# Fitting an antibody to the charged face of NsrR

The surface this antibody covered on NsrR, a bacterial transcriptional regulator, was a patch of helices and loops rich in aspartates, with basic and neutral polar side chains among them. The binder was an Fv, a pair of heavy (VH) and light (VL) variable domains. Nothing was measured in a lab: every structure was predicted, and every effect was judged from the modelled interface.

Target: MHLTSYTDYALRTLIYLGTQKNDNTLARIKEISEIYKVSTNHMSKVVYELGQIGLISTVRGKNGGIKLAKDPADINIGAVVRKTENLHIVECFDKENNMCIISPACNLKFTLNKALQAYLSVLDQYTLADVISNSDELLDIFRSHDRQV

Starting design: VH: DVQLQESGPSLVKPSQTLSLTCSVTGDSVSDNFWSWIRKFPGNRLEYMGYVHPDGRTFYNPSLKSRISITRDTSKNQYYLDLNSVTTEDTATYYCANRALDYWGQGTLVTVSA VL: DIVLTQSPATLSVTPGNSVSLSCRASQSSTDNLHWYQQKSHESPRLLIKYVSVLNSGIPSRFSGSGSGTDFTLSINSVETEDFGMYFCQQTHKDLYTFGGGTKLEIK

In silico complex, binder last:
């Protein structure tokens, strides 16, 4: 199972911002794009969507940038994934586009839904604070990548 | 698939330590966050704290000096110790995961002379 | 600490009617507000998470809404199995707090 590119870079952006403990320091999209080696256009879309779901704040202007809108301990990973990911893992779960001919009798649909709920239940145990609990090590990694440019 | 079961004494005398065990099946006690919650007479619920997969703990500040949550990975159990109890600690005690979507059945502990 | 105030304390309803239960937070919170049901002699059961996300296995007659400081649990067409206690709960920086509960009883 692979996360979408959007969910992957959404989580990575949140991790990067969560390690920035100085509230006076704003991150810029270009900075994050360079660290994760992703296009500025792609990262801009990720940042826009994260703002739409209320996880980051944007400060406009010359000294502007982005920061987390919530404390890392208040950002639940399961909640983020539910907002950023398409959770119809088989055609049978998609009522509007269901092309599965065995859907009414399909024990596979029940089993796969049970697996999806177990996956999300694990993520519901974790906050962004838990994911970044080794922030000194993460900061060293980010500083190393910044210098290699 | 995750099941939680509380065990321990139903009666504890004032000033003693209340000690409870939660037995976990369907998950490893070392792989998840595990909590204690209590419900007082009159339907007031109080979150007591949790243990992290790496062994760190969070305790409700109101209990911080009296509470200890520990675990034994070989028995797949975790524990509550609440020191210096009074009659105001009489409650039904529950074990649960951190997200509170799996709960034990609860055990009533009465603190009485 | 964030204080959660639930109202009413008791709500009497005839089965088949719809009800709404209120939870008010003492300060504007994140979307980390959840709803639980507890029937007599049972453990709490998670109904709604993150204000409006229905938990797995919960009937669709339950729904949640709200933002800021005001949150609502709605039960459309109450069934006899729905009677019991209802609690809201929130998390802020690992400190979990619960509302005082609303008792839903048969009219």

Numbering runs sequentially along each chain, and residues without a VH or VL label belong to NsrR. At the start, VH gathered around Gln125 and Asp130, while VL covered residues from Lys70 to Lys83 and reached across to Asp124. Each step mutated the best design so far and was compared with it.

## The VL loop beside Asp74

Step 1 made VL Thr91→Val and VL His92→Arg, and the result was predicted to bind better. The histidine's hydrogen bond to Asp74 gave way to a glancing contact, and the valine lost the threonine's faint touch there. VL Lys93 also lost its salt bridge to Asp71, and VL Thr30 loosened against Lys70. These losses did not explain the gain, but both mutations were kept.

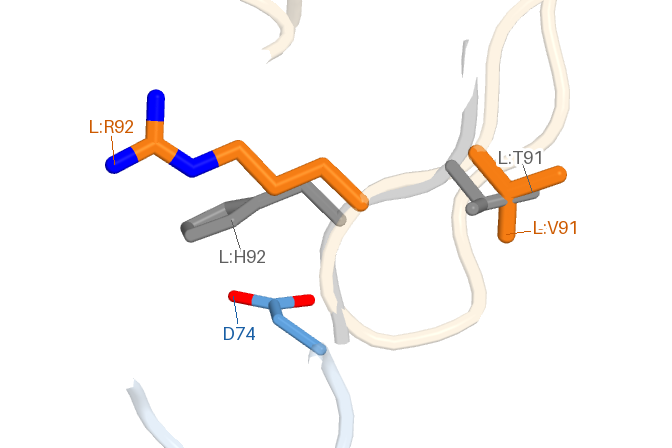
VL His92→Arg and VL Thr91→Val near Asp74, with old side chains gray, new ones orange and the target blue. Only one of the repeated predictions is pictured each time, with dashes for its possible hydrogen bonds; some don't hold up in repeat predictions, and the text doesn't count them.

Step 2 combined VL Leu33→Phe, VL Arg92→His and VL Asp94→Asn, and underperformed badly in silico. The antibody could no longer be placed reliably. Neither the leucine nor the aspartate had held a steady target contact, so the cost may have come from altered loop shape.

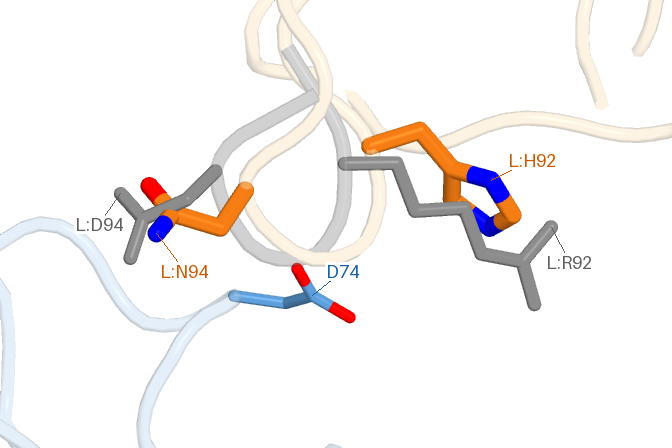
VL Asp94→Asn and VL Arg92→His near Asp74, overlaid on the earlier pose.

## The VH loops around Gln125 and Asp130

In step 3, VH Phe33→Trp, VH Asn97→Tyr and VL Asp31→Glu had a strongly negative predicted effect. The phenylalanine had rested against Gln125, Tyr126 and Asp130, the asparagine against Gln125, and the aspartate had paired with Lys70 and Lys83. No dependable pose emerged, though two larger aromatics could plausibly have crowded Gln125.

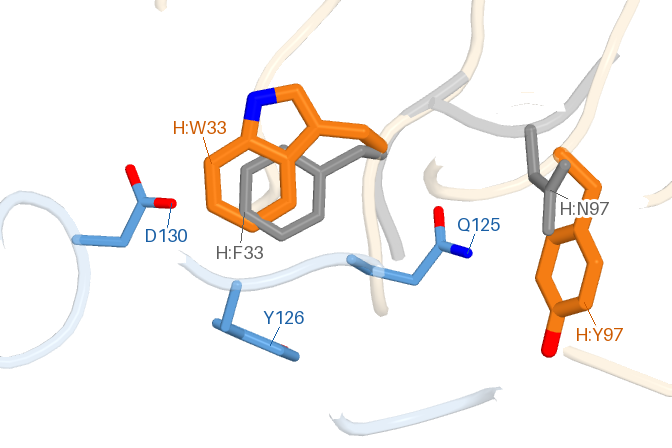
VH Phe33→Trp and VH Asn97→Tyr on the earlier pose, beside Gln125, Tyr126 and Asp130.

Step 4 tried VH Phe33→Tyr, VH Arg56→Asn and VH Arg98→Asn. Predicted binding was far worse, and the placement uncertain. VH Arg56 had only grazed Ser133, but VH Arg98 had formed a salt bridge with Asp130 and hydrogen bonds with Gln125. A short, neutral asparagine could not supply that charge, one possible cause.

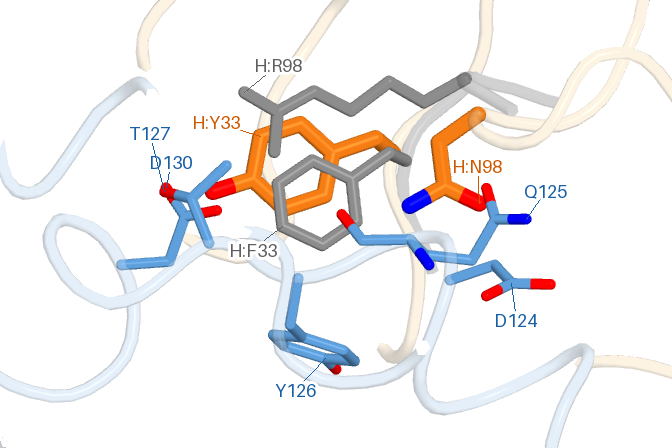
VH Arg98→Asn and VH Phe33→Tyr on the earlier pose, near Gln125, Tyr126 and Asp130.

Step 5 introduced VH His52→Lys, VH Arg98→Lys and VL Thr30→Ser, which together outperformed the best design so far in silico and were carried forward. VH Lys98 preserved the arginine's bonds to Gln125 and Asp130. Like their predecessors, VH Lys52 brushed Asp130 and VL Ser30 brushed Lys70. Extra positive charge near Asp130 may have helped, although the contacts were essentially unchanged.

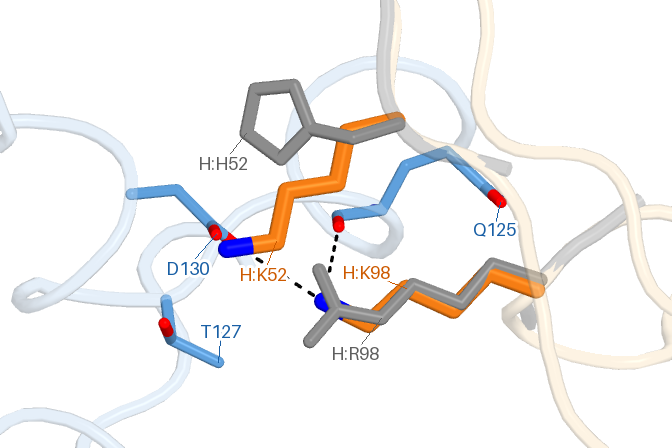
VH Arg98→Lys and VH His52→Lys with Gln125, Thr127 and Asp130.

Step 6, with VH Phe33→Asn, VH Arg56→Leu and VL Lys93→Arg, was predicted to bind much worse. It removed the ring lying against Gln125 and Tyr126, an arginine skimming Ser133, and a lysine touching Asp71 and Asp74. The new complex was too uncertain to show what replaced those contacts.

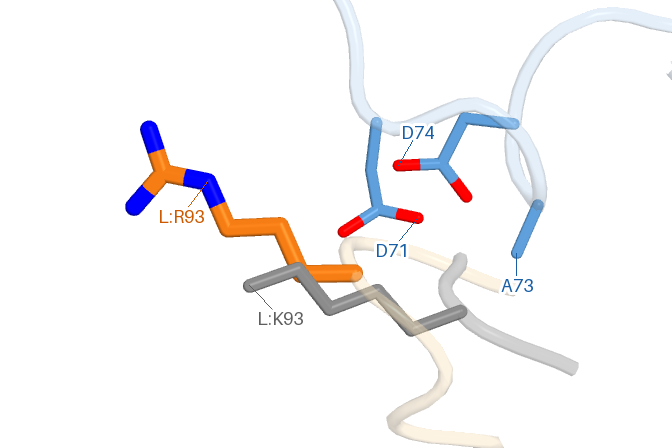
VL Lys93→Arg beside Asp71, Ala73 and Asp74.

Step 7 paired VH Phe33→Tyr with VL Ser56→Leu. The predicted effect was sharply negative, again without a trustworthy pose. Even an added hydroxyl may have been unwelcome where the ring met the target, but the serine had contacted Gln117, and replacing it could also have been responsible.

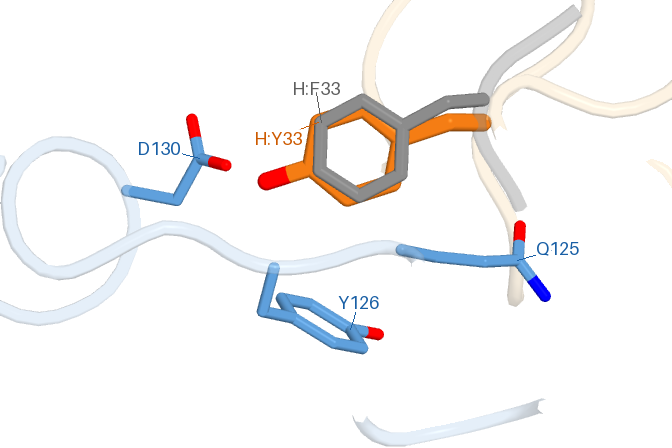
VH Phe33→Tyr against Gln125, Tyr126 and Asp130.

## The VL contacts near Asp124 and Lys83

Step 8 brought VH Tyr102→Asn, VL Asp31→Glu and VL Tyr50→Phe. Their predicted effect was positive, and all were retained. The phenylalanine gave up hydrogen bonds to Asn76 and Asp124 but still lay against both and Ala79, suggesting that the ring mattered more than the hydroxyl. The glutamate kept the salt bridge to Lys83, while VH Asn102 lost the tyrosine's slight contact with Ser121. Nearby, VL Asn32 regained a hydrogen bond to the Asp74 backbone.

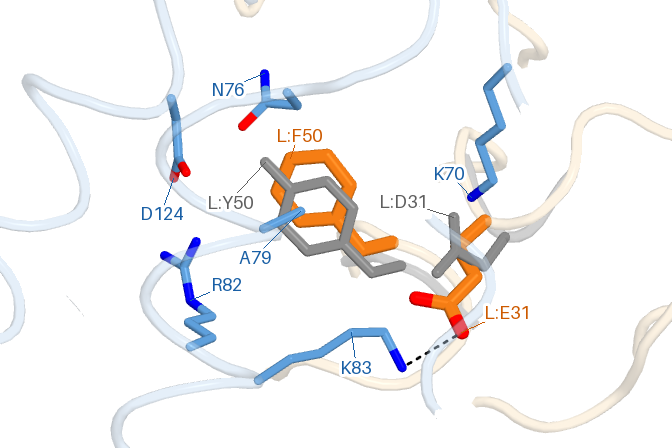
VL Tyr50→Phe and VL Asp31→Glu among Asn76, Ala79, Lys83 and Asp124.

With VL Lys49→Trp and VL Asp94→Ile, step 9 underperformed by a wide margin in silico and yielded no reliable placement. The aspartate had merely grazed Ala73. The lysine, a framework residue, had formed a salt bridge with Asp124 despite sitting near the positive Arg82. Losing that attraction may have outweighed any relief from repulsion.

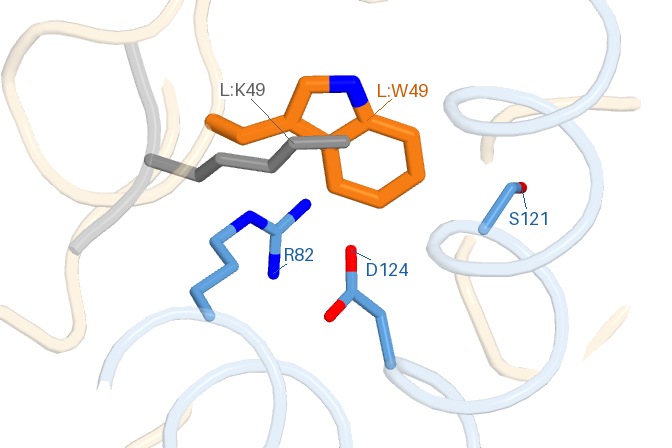
VL Lys49→Trp near Arg82, Ser121 and Asp124.

## The third VH loop and the surrounding rim

Step 10 made VH Lys98→Ile, VH Asp101→Phe and VL Arg92→Ala, and predicted binding fell steeply. The pose was unresolved, but hydrophobic side chains could replace neither the lysine's salt bridge to Asp130 nor the aspartate's hydrogen bonds to Ser121 and Gln125. Those losses seemed likelier causes than removing the arginine's faint contact with Asp74.

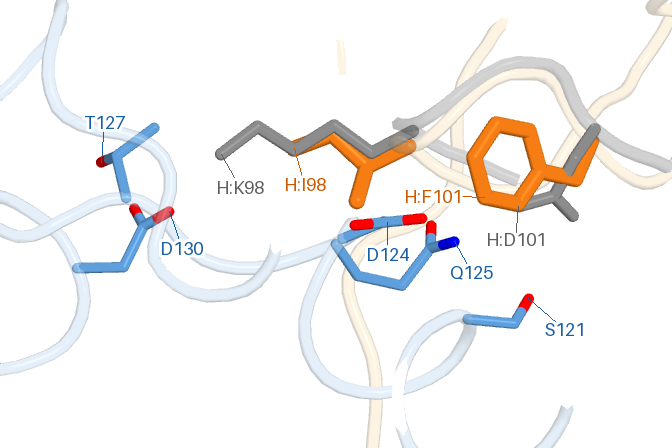
VH Lys98→Ile and VH Asp101→Phe on the earlier pose, facing Ser121, Gln125 and Asp130.

Step 11 combined VH Ala99→Tyr, VL Arg92→Asn and VL Lys93→Arg, with a large negative predicted effect. The tyrosine lay against Asp124, Gln125 and Thr127 but lacked the alanine's backbone hydrogen bond to Gln125. VH Phe33, VH Asn97 and the VH Lys98 backbone also lost contacts with Gln125, as if the bulk had pried them away. VL Asn92 still skimmed Asp74, and a new salt bridge from VL Arg93 to Asp71 did not rescue the design.

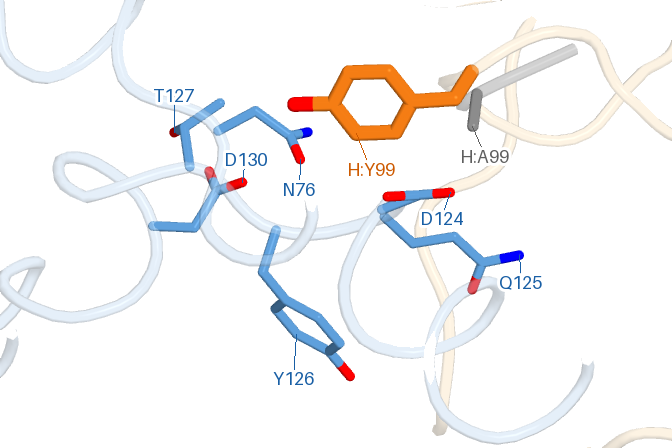
VH Ala99→Tyr beside Asp124, Gln125 and Thr127.

In step 12, VH Lys98→Arg, VL Phe50→Tyr and VL Ser52→Asp left predicted binding about level, and were not adopted. The arginine matched the lysine's contacts, the tyrosine restored hydrogen bonds to Asn76 and Asp124, and VL position 52 still made no steady contact. More hydrogen bonds brought no evident benefit in this combination.

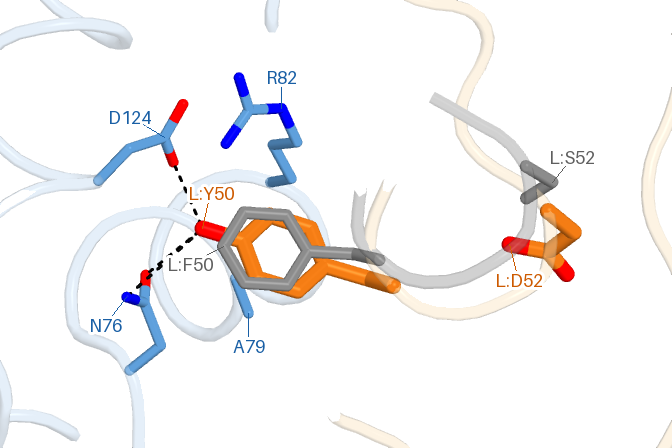
VL Phe50→Tyr and VL Ser52→Asp with Asn76, Ala79, Arg82 and Asp124.

Step 13 tested VH Asn32→Ile, VH Arg56→Thr and VL Lys93→Ser, and underperformed in silico. The isoleucine sat more firmly against Gln125, but VH Asp101 lost its hydrogen bond there. The serine kept the backbone bond to Asp74 while losing contact with Asp71, and VH position 56 stayed unengaged. Either loss could have contributed.

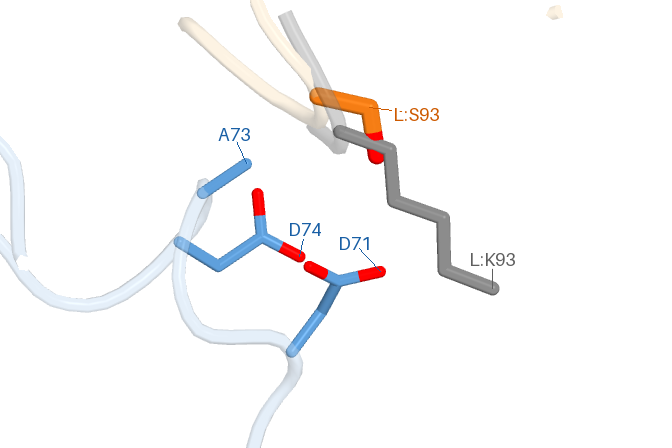
VL Lys93→Ser near Asp71, Ala73 and Asp74.

Step 14 introduced VH Phe33→Ile, VH Asp101→Phe and VL Ser30→Arg, and was predicted to bind far worse. The isoleucine reached only Asp130, the new phenylalanine traded hydrogen bonds for packing against Asp124 and Gln125, and the arginine lost the serine's contact with Lys70. Although VH Asn97 switched from packing to hydrogen bonding with Gln125, VH Lys98 lost its bonds to that residue, suggesting a disrupted central network.

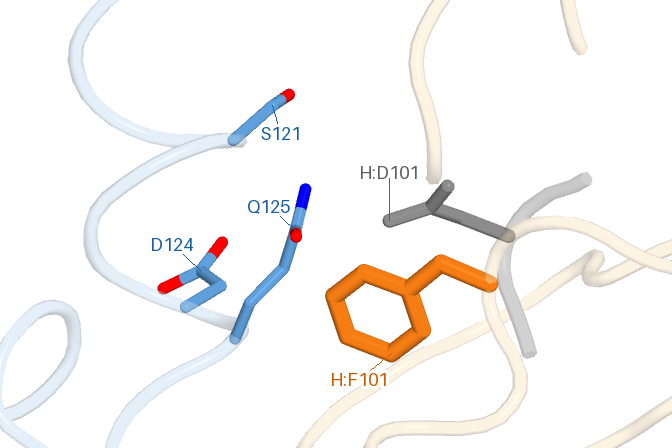
VH Asp101→Phe beside Ser121, Asp124 and Gln125.

## The whole interface

The best design came from step 8 and carried the mutations of steps 1, 5 and 8. It far outperformed the start in silico, although its interface was predicted with only moderate confidence.

Final design: VH: DVQLQESGPSLVKPSQTLSLTCSVTGDSVSDNFWSWIRKFPGNRLEYMGYVKPDGRTFYNPSLKSRISITRDTSKNQYYLDLNSVTTEDTATYYCANKALDNWGQGTLVTVSA VL: DIVLTQSPATLSVTPGNSVSLSCRASQSSSENLHWYQQKSHESPRLLIKFVSVLNSGIPSRFSGSGSGTDFTLSINSVETEDFGMYFCQQVRKDLYTFGGGTKLEIK

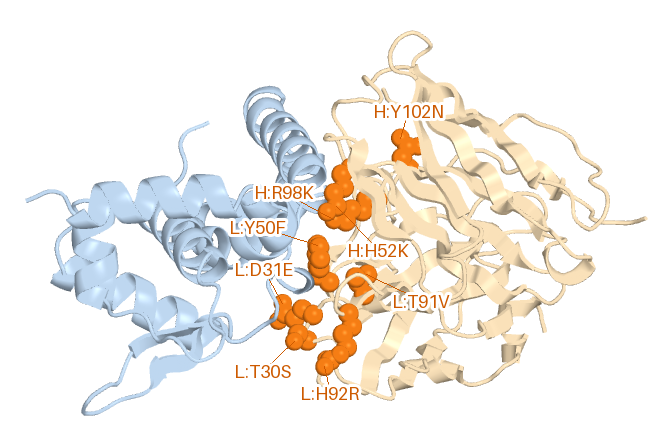
The final complex, with NsrR pale blue, the antibody pale orange and side chains changed from the start as orange spheres.

The predictions favored a close fit around Gln125: phenylalanine at VH 33, asparagine at VH 97, a small alanine at VH 99 and a hydrogen-bonding aspartate at VH 101, with lysine or arginine at VH 98 to pair with Asp130. On VL, they favored lysine at 49 for Asp124, phenylalanine or tyrosine at 50 over Asn76 and Ala79, an acid at 31 for Lys83, and lysine at 93 along Asp71.

Because mutations always came in groups, these preferences remain inferences. The predictions argued most strongly against replacing VH Phe33, removing the positive charges facing Asp124 and Asp130, and putting bulky aromatics at VH 97, 99 or 101.